The target is the archaeal signal recognition particle 19 kDa protein.

Target sequence: MAYDDDTAIVLWPEYFDSGLTRAQGRRLPTALCVKQPSLDMIAKGAILLDLEYRVIEDKSYPSDWPSKRGCVRVEKGKMKKSEILPKIGEILVKNQK

Starting minibinder sequence: SYRMRGARIRRMLDLLEEFVHENIGNRRDAAMLLRMIDRLKGATQAAADAGSDARFEAVDRDFRAFKQELYRKMMEAKPGQDQ

Structure prediction before any mutation:
Amino acid sequence: MAYDDDTAIVLWPEYFDSGLTRAQGRRLPTALCVKQPSLDMIAKGAILLDLEYRVIEDKSYPSDWPSKRGCVRVEKGKMKKSEILPKIGEILVKNQK
Amino acid sequence: SYRMRGARIRRMLDLLEEFVHENIGNRRDAAMLLRMIDRLKGATQAAADAGSDARFEAVDRDFRAFKQELYRKMMEAKPGQDQ
């Protein structure tokens, strides 16, 4: 299976932001979200899940374009996006102070 | 290059070191995990200095084992509170 470009996904901070509505980009229940998630924490989550990742600091999520919050691009490997997102959310919540 | 490969691993280890300090409350577990990070940093530097595929393969194996152990300890720990 050689789907590296087809198996890559983008993890936007908005996906995991407890202060946003789903219309604004949140993709998980608020229990799996944190206030103002950072790229560093998303990257730590990707590392912990043994995913290849790259931080991209200058991009904006479409519905939040003025924020320029960046994103983390990951290779899915054998995990689907629907598996990765909740696991990242859980790691963010456990790292929340 | 071997230097770049080593630098990437070290950056990941630096980030996970922060994670251990912030999230692993059990002092014995945190000390063990930090010692594993120190060993991995040393091994990574040695692999980069030697320009050795075999040494980097060992680093990769050991780093994967460390990530699994850290994940397990994180899943046992509560976020500063019991569950």

All structures and binding outcomes here are predicted by computation rather than measured in a laboratory.

Q: If E18W is made in the starting binder, the first reference, would you expect a stronger or weaker binder?

A: Weaker, by prediction. In the reference, E18 on binder helix 1 forms a salt bridge with target K44. The mutant cannot be placed reliably on the target, but tryptophan has no charge to offer a lysine, so losing that pairing is a likely cause.

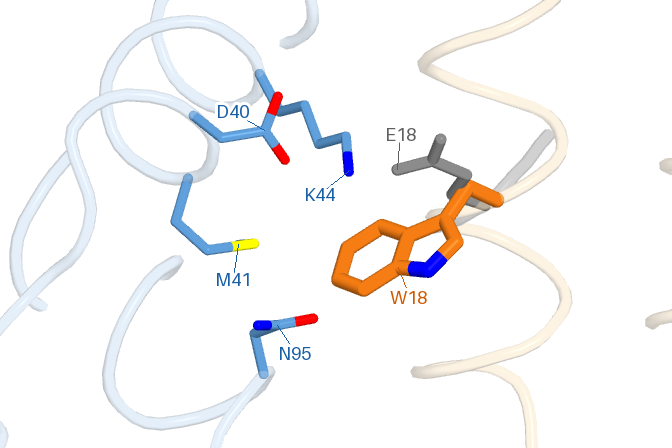
E18W is shown with the old side chain in gray, the new one in orange, and target D40, M41, K44 and N95 in blue. The close-ups each come from a single predicted structure, whose polar contacts are dashed; only those that persist from model to model count as bonds in the text.

Q: Does L16M/F63Y affect how the binder binds the target?

A: It seems to: predicted binding weakens. Binder L16 on helix 1 rests against target I47, which F63 on helix 3 only grazes. A more flexible chain or an added hydroxyl might suit this nonpolar spot less well, but the mutant's placement is uncertain and neither mutation is tested alone.

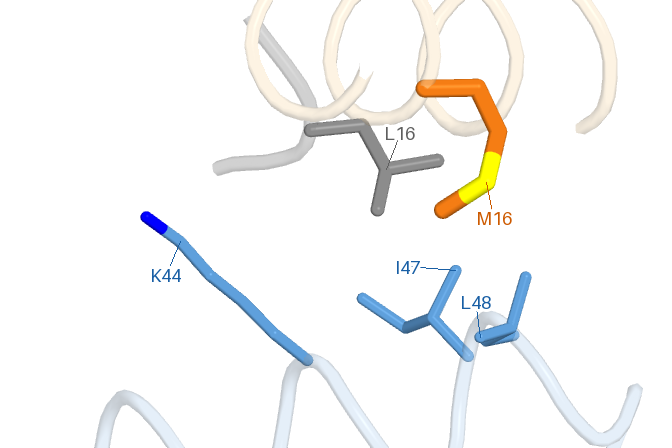
L16M is shown with target K44, I47 and L48.

Q: Is the E22Q/M75E mutant an improvement over the reference?

A: No, it is a predicted step backward. Binder E22 on helix 1 makes a salt bridge to target K44, while M75 on helix 3 lies against target K94. No dependable complex emerges for the mutant. Either the lost charge at 22 or the lost nonpolar surface at 75 could be responsible.

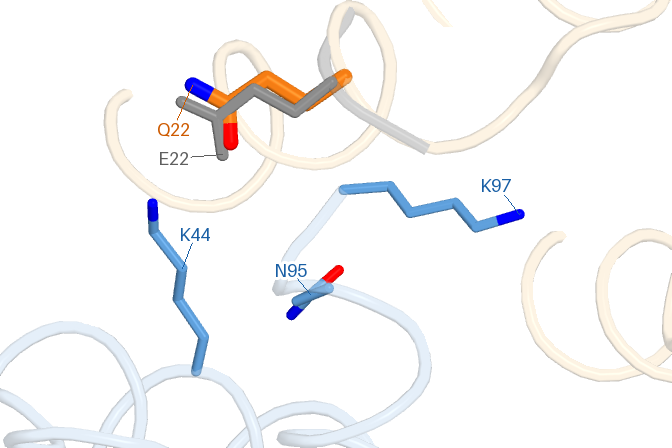
E22Q is shown with target K44, N95 and K97.

Q: Does N23L hurt or help binding to the target?

A: Neither; predicted binding is about the same, and the reference stays. Binder N23 on helix 1 sits against target N95, and leucine does likewise. Binder E18 also settles against target K44, without evident benefit. A nonpolar side chain at 23 appears tolerated but unrewarded.

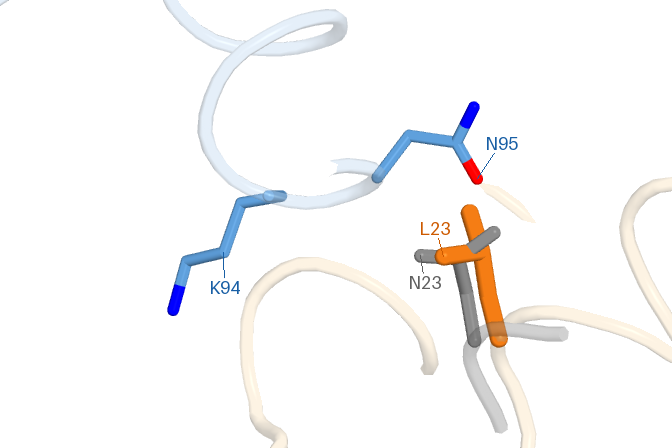
N23L is shown with target K94 and N95.

Q: If E18Q/M75R is made, would you call the result a stronger or weaker binder?

A: Weaker, as computed. Glutamine removes the charge with which binder E18 pairs with target K44, and arginine puts a positive charge where binder M75 meets target K94, itself positive. Both are plausible liabilities, but the mutant has no trustworthy bound structure and their effects cannot be separated.

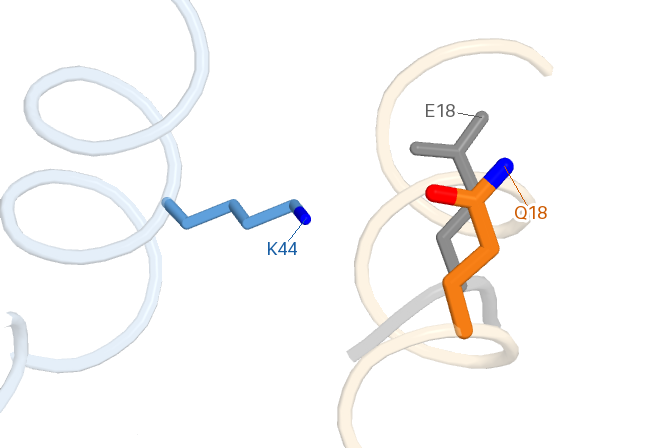
E18Q is shown with target K44.

Q: Does M12V change how well the binder binds?

A: It seems to: modelled binding weakens. Binder M12 on helix 1 lies across target I47 and Y53. The mutant's contacts are unresolved, but valine is shorter, branches near the backbone and favors helices less, so it may fail to cover the same surface.

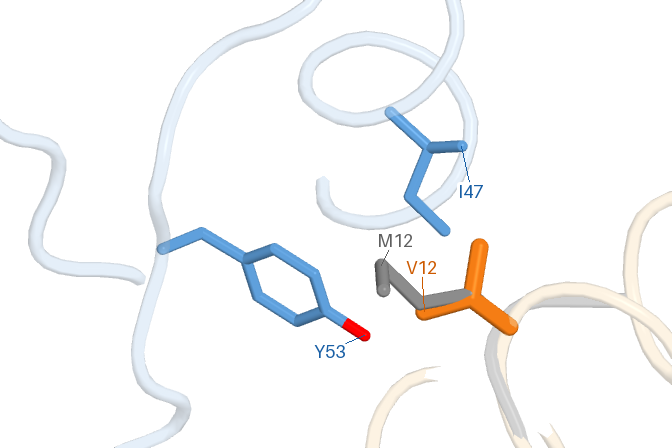
M12V is shown with target I47 and Y53.

Q: Does the Y71Q mutant improve on the reference?

A: No, the prediction is a step backward. Binder Y71 on helix 3 only brushes target L48, L49 and I91, and the mutant finds no clear docking position. Such light contacts explain little, though an aromatic ring may suit these nonpolar neighbors better than an amide does.

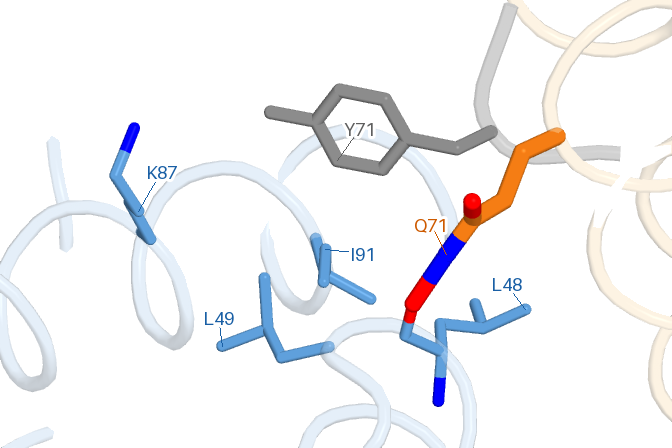
Y71Q is shown with target L48, L49, K87 and I91.

Q: Would you say E18K hurts or helps binding?

A: It hurts, according to the prediction. Binder E18, a salt-bridge partner of target K44, becomes a lysine that would be expected to repel it. The bound arrangement is uncertain, but every replacement tried at 18 removes the negative charge and appears in a poorer mutant, suggesting that the charge matters.

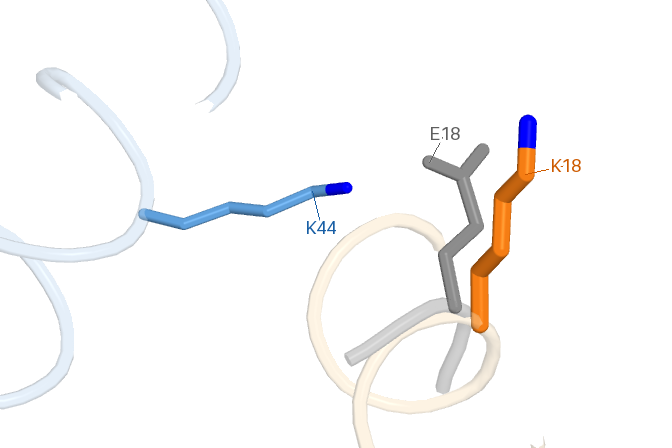
E18K is shown with target K44.

Q: With N23L/L70F, would you expect a stronger or weaker binder?

A: Weaker is the prediction. In the reference, binder N23 touches target N95, and L70 on helix 3 nestles against target L48. Since N23L alone makes little difference, suspicion falls on L70F. The ring may be too bulky for this site, although there is no reliable mutant complex to confirm it.

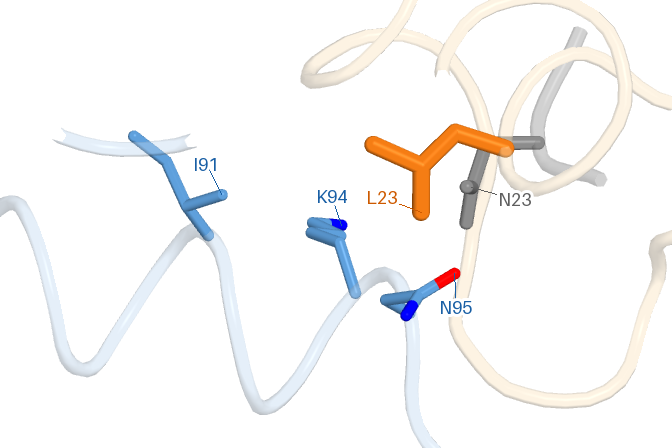
N23L is shown with target I91, K94 and N95.

Q: Does M12W have an effect on binding?

A: It appears to: computed binding weakens. Where the tryptophan would sit is unclear. With both a smaller and a larger replacement faring worse, binder M12 probably offers the length and flexibility needed to fit against target I47 and Y53 together.

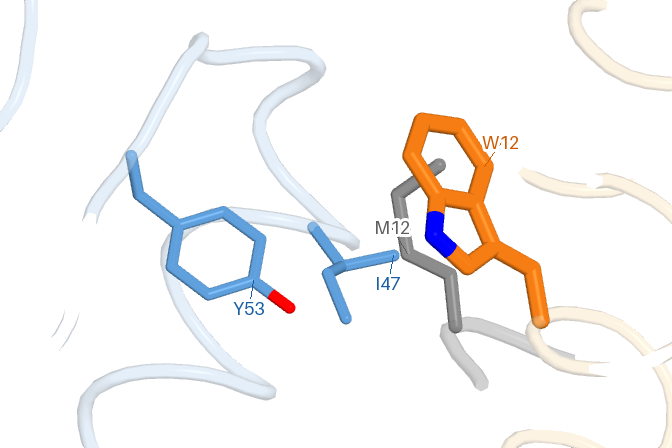
M12W is shown with target I47 and Y53.

Q: Is the R8H mutant an improvement over the reference?

A: Yes, a predicted improvement, and it becomes the reference. Binder R8 on helix 1 scarcely reaches target Y53, whereas histidine settles against it. A compact ring plausibly makes a better partner for tyrosine than a long, mobile side chain. The gain comes even though binder F19 loses contact with target M41.

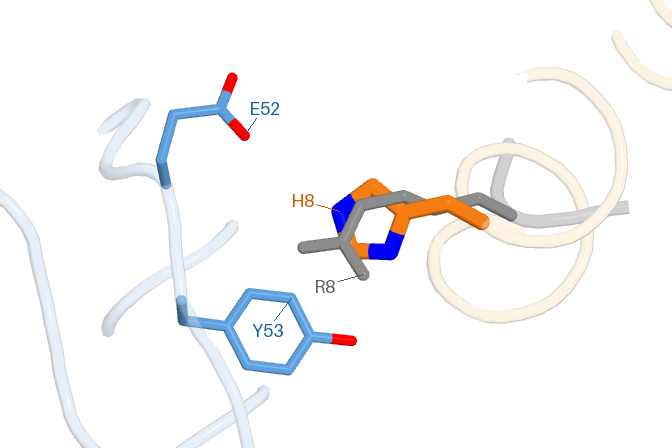
R8H is shown with target E52 and Y53.

Q: Does Y71F, added to the R8H reference, hurt or help binding?

A: It hurts predicted binding. In this reference, binder Y71 leans on target I91, but phenylalanine keeps no consistent contact with the target. The salt bridge from binder R64 to target D50 also disappears. Given the Y71Q result, both ring and hydroxyl may help seat this part of helix 3.

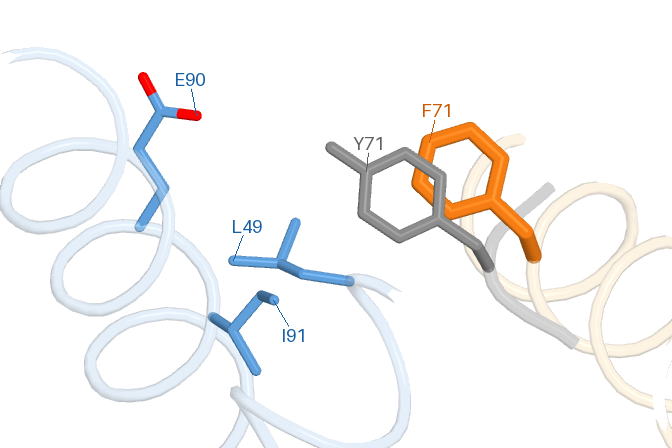
Y71F is shown with target L49, E90 and I91.

Q: If L70P is made, would you call the result stronger or weaker?

A: Far weaker, by prediction. Binder L70 contacts target L48 from within helix 3. Proline lacks both leucine's reach and the backbone amide hydrogen that a helix relies on, so it probably disturbs the helix as well as the contact. No credible bound arrangement is found.

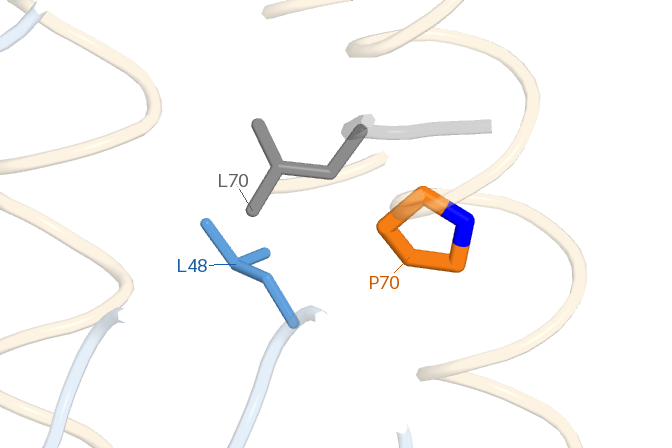
L70P is shown with target L48.

Q: Does E22Y affect how the binder holds the target?

A: It seems to: predicted binding weakens. Binder position 22 gives up its salt bridge with target K44, and the tyrosine lies against target K97 instead. Binder N23 also stops packing against target N95. New packing of binder R64 with target D50, and of binder M74 with target L48, apparently does not compensate. As with E22Q/M75E, losing the charge at 22 is a plausible cost.

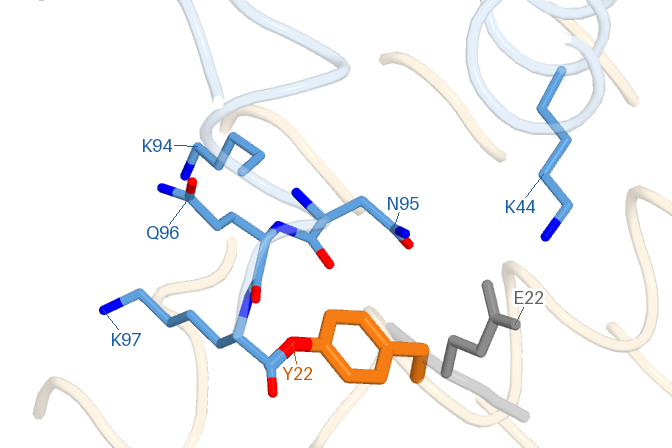
E22Y is shown with target K44, K94, N95, Q96 and K97.

Q: Is N23E/A77K an improvement on the reference?

A: No, it is computed to be a step backward. In this reference, binder N23 hydrogen-bonds to target N95; glutamate stays in contact but loses that bond. Binder loop position 77 only skims target K94 as either alanine or lysine. Binder F19 and M74 gain contact with target M41 and L48, respectively. The missing hydrogen bond or a like charge near target K94 may outweigh those gains, but neither mutation is isolated.

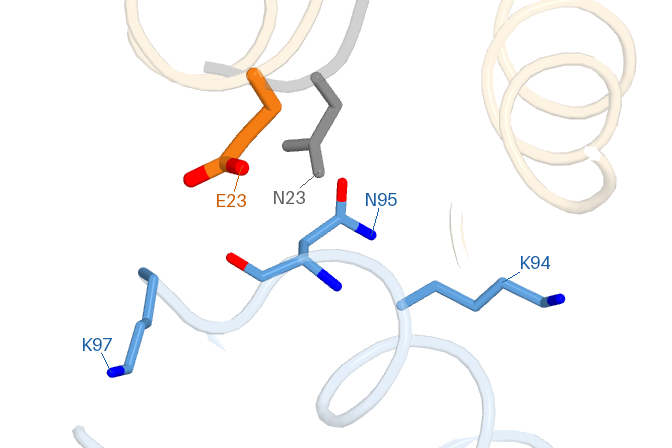
N23E is shown with target K94, N95 and K97.

Q: Does N23S/G42A hurt or help binding to the target?

A: It helps greatly in the prediction, and both mutations join R8H in the reference. Binder S23 keeps the hydrogen bond to target N95 without asparagine's packing. Binder E22 now hydrogen-bonds to that same residue, and binder E18 presses against target K44.

Position 42, on binder helix 2, has no persistent target contact before or after. The smaller serine may let helix 1 sit better, while alanine may steady helix 2 more than glycine does. The credit belongs to the pair.

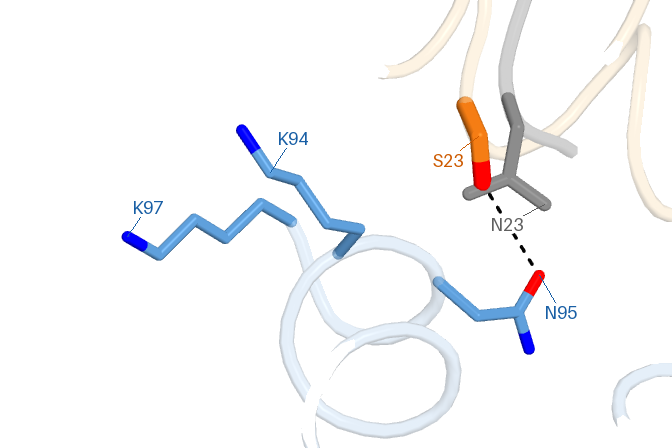
N23S is shown with target K94, N95 and K97.

Q: If M74F/E76D is made, would you expect a stronger or weaker binder?

A: Stronger, as modelled, and both mutations are kept. Binder M74 on helix 3 lies against target I91 and K94; phenylalanine retains these contacts and also reaches target N95. Binder position 76 makes no lasting target contact with either side chain.

Elsewhere, binder F19 regains target M41. Target D40 loses its salt bridge with binder R11 and its contact with binder L15, and binder E18 packs less against target K44 while keeping their salt bridge. The broader ring at 74 is a plausible source of the gain, but a contribution from E76D cannot be excluded.

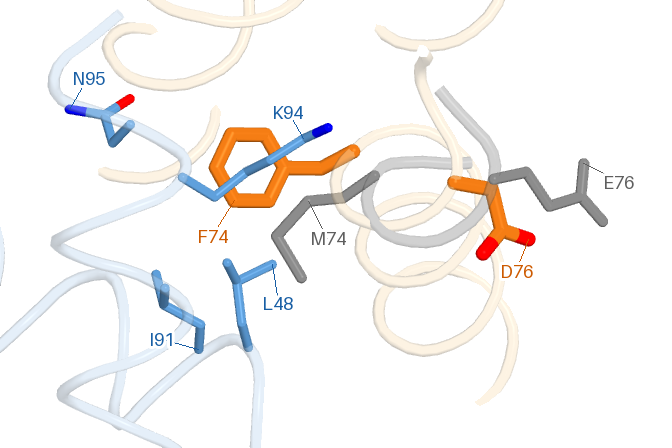
M74F/E76D is shown with target L48, I91, K94 and N95.

The best design overall is R8H/N23S/G42A/M74F/E76D, which is predicted to bind far better than the start and has a confidently modelled interface.

Final sequence: SYRMRGAHIRRMLDLLEEFVHESIGNRRDAAMLLRMIDRLKAATQAAADAGSDARFEAVDRDFRAFKQELYRKFMDAKPGQDQ

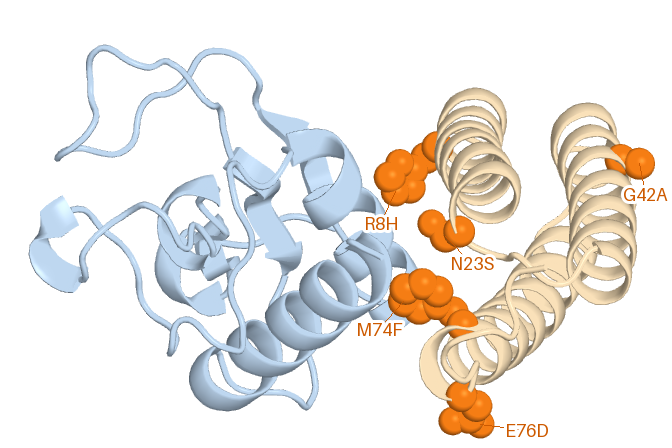
The whole final complex is shown with the target in pale blue, the binder in pale orange, and side chains that differ from the start as orange spheres.

The predictions favor a binder whose helices 1 and 3 cover the target's nonpolar I47, L48, L49, Y53 and I91 with well-fitted side chains. Binder M12, L15, L16, F19, L70, Y71 and F74 carry this surface. Flexible methionine is preferred at 12, leucine at 70 and tyrosine at 71, while histidine improves on arginine at 8. Phenylalanine at 74 is supported only in combination with D76.

Around that core, the predictions favor complementary charges and hydrogen bonds. Acidic binder E18 and E22 face target K44, and basic binder R64 and K67 face target D50. Small, polar binder S23, favored together with A42, bonds to target N95, while binder M75 and the backbone of A77 engage target K94.

The changes to avoid, by these predictions, are removing or reversing the binder's negative charges beside target K44, shrinking or enlarging binder M12, stripping the ring or hydroxyl from binder Y71, and placing a bulky ring or, above all, a proline at binder position 70.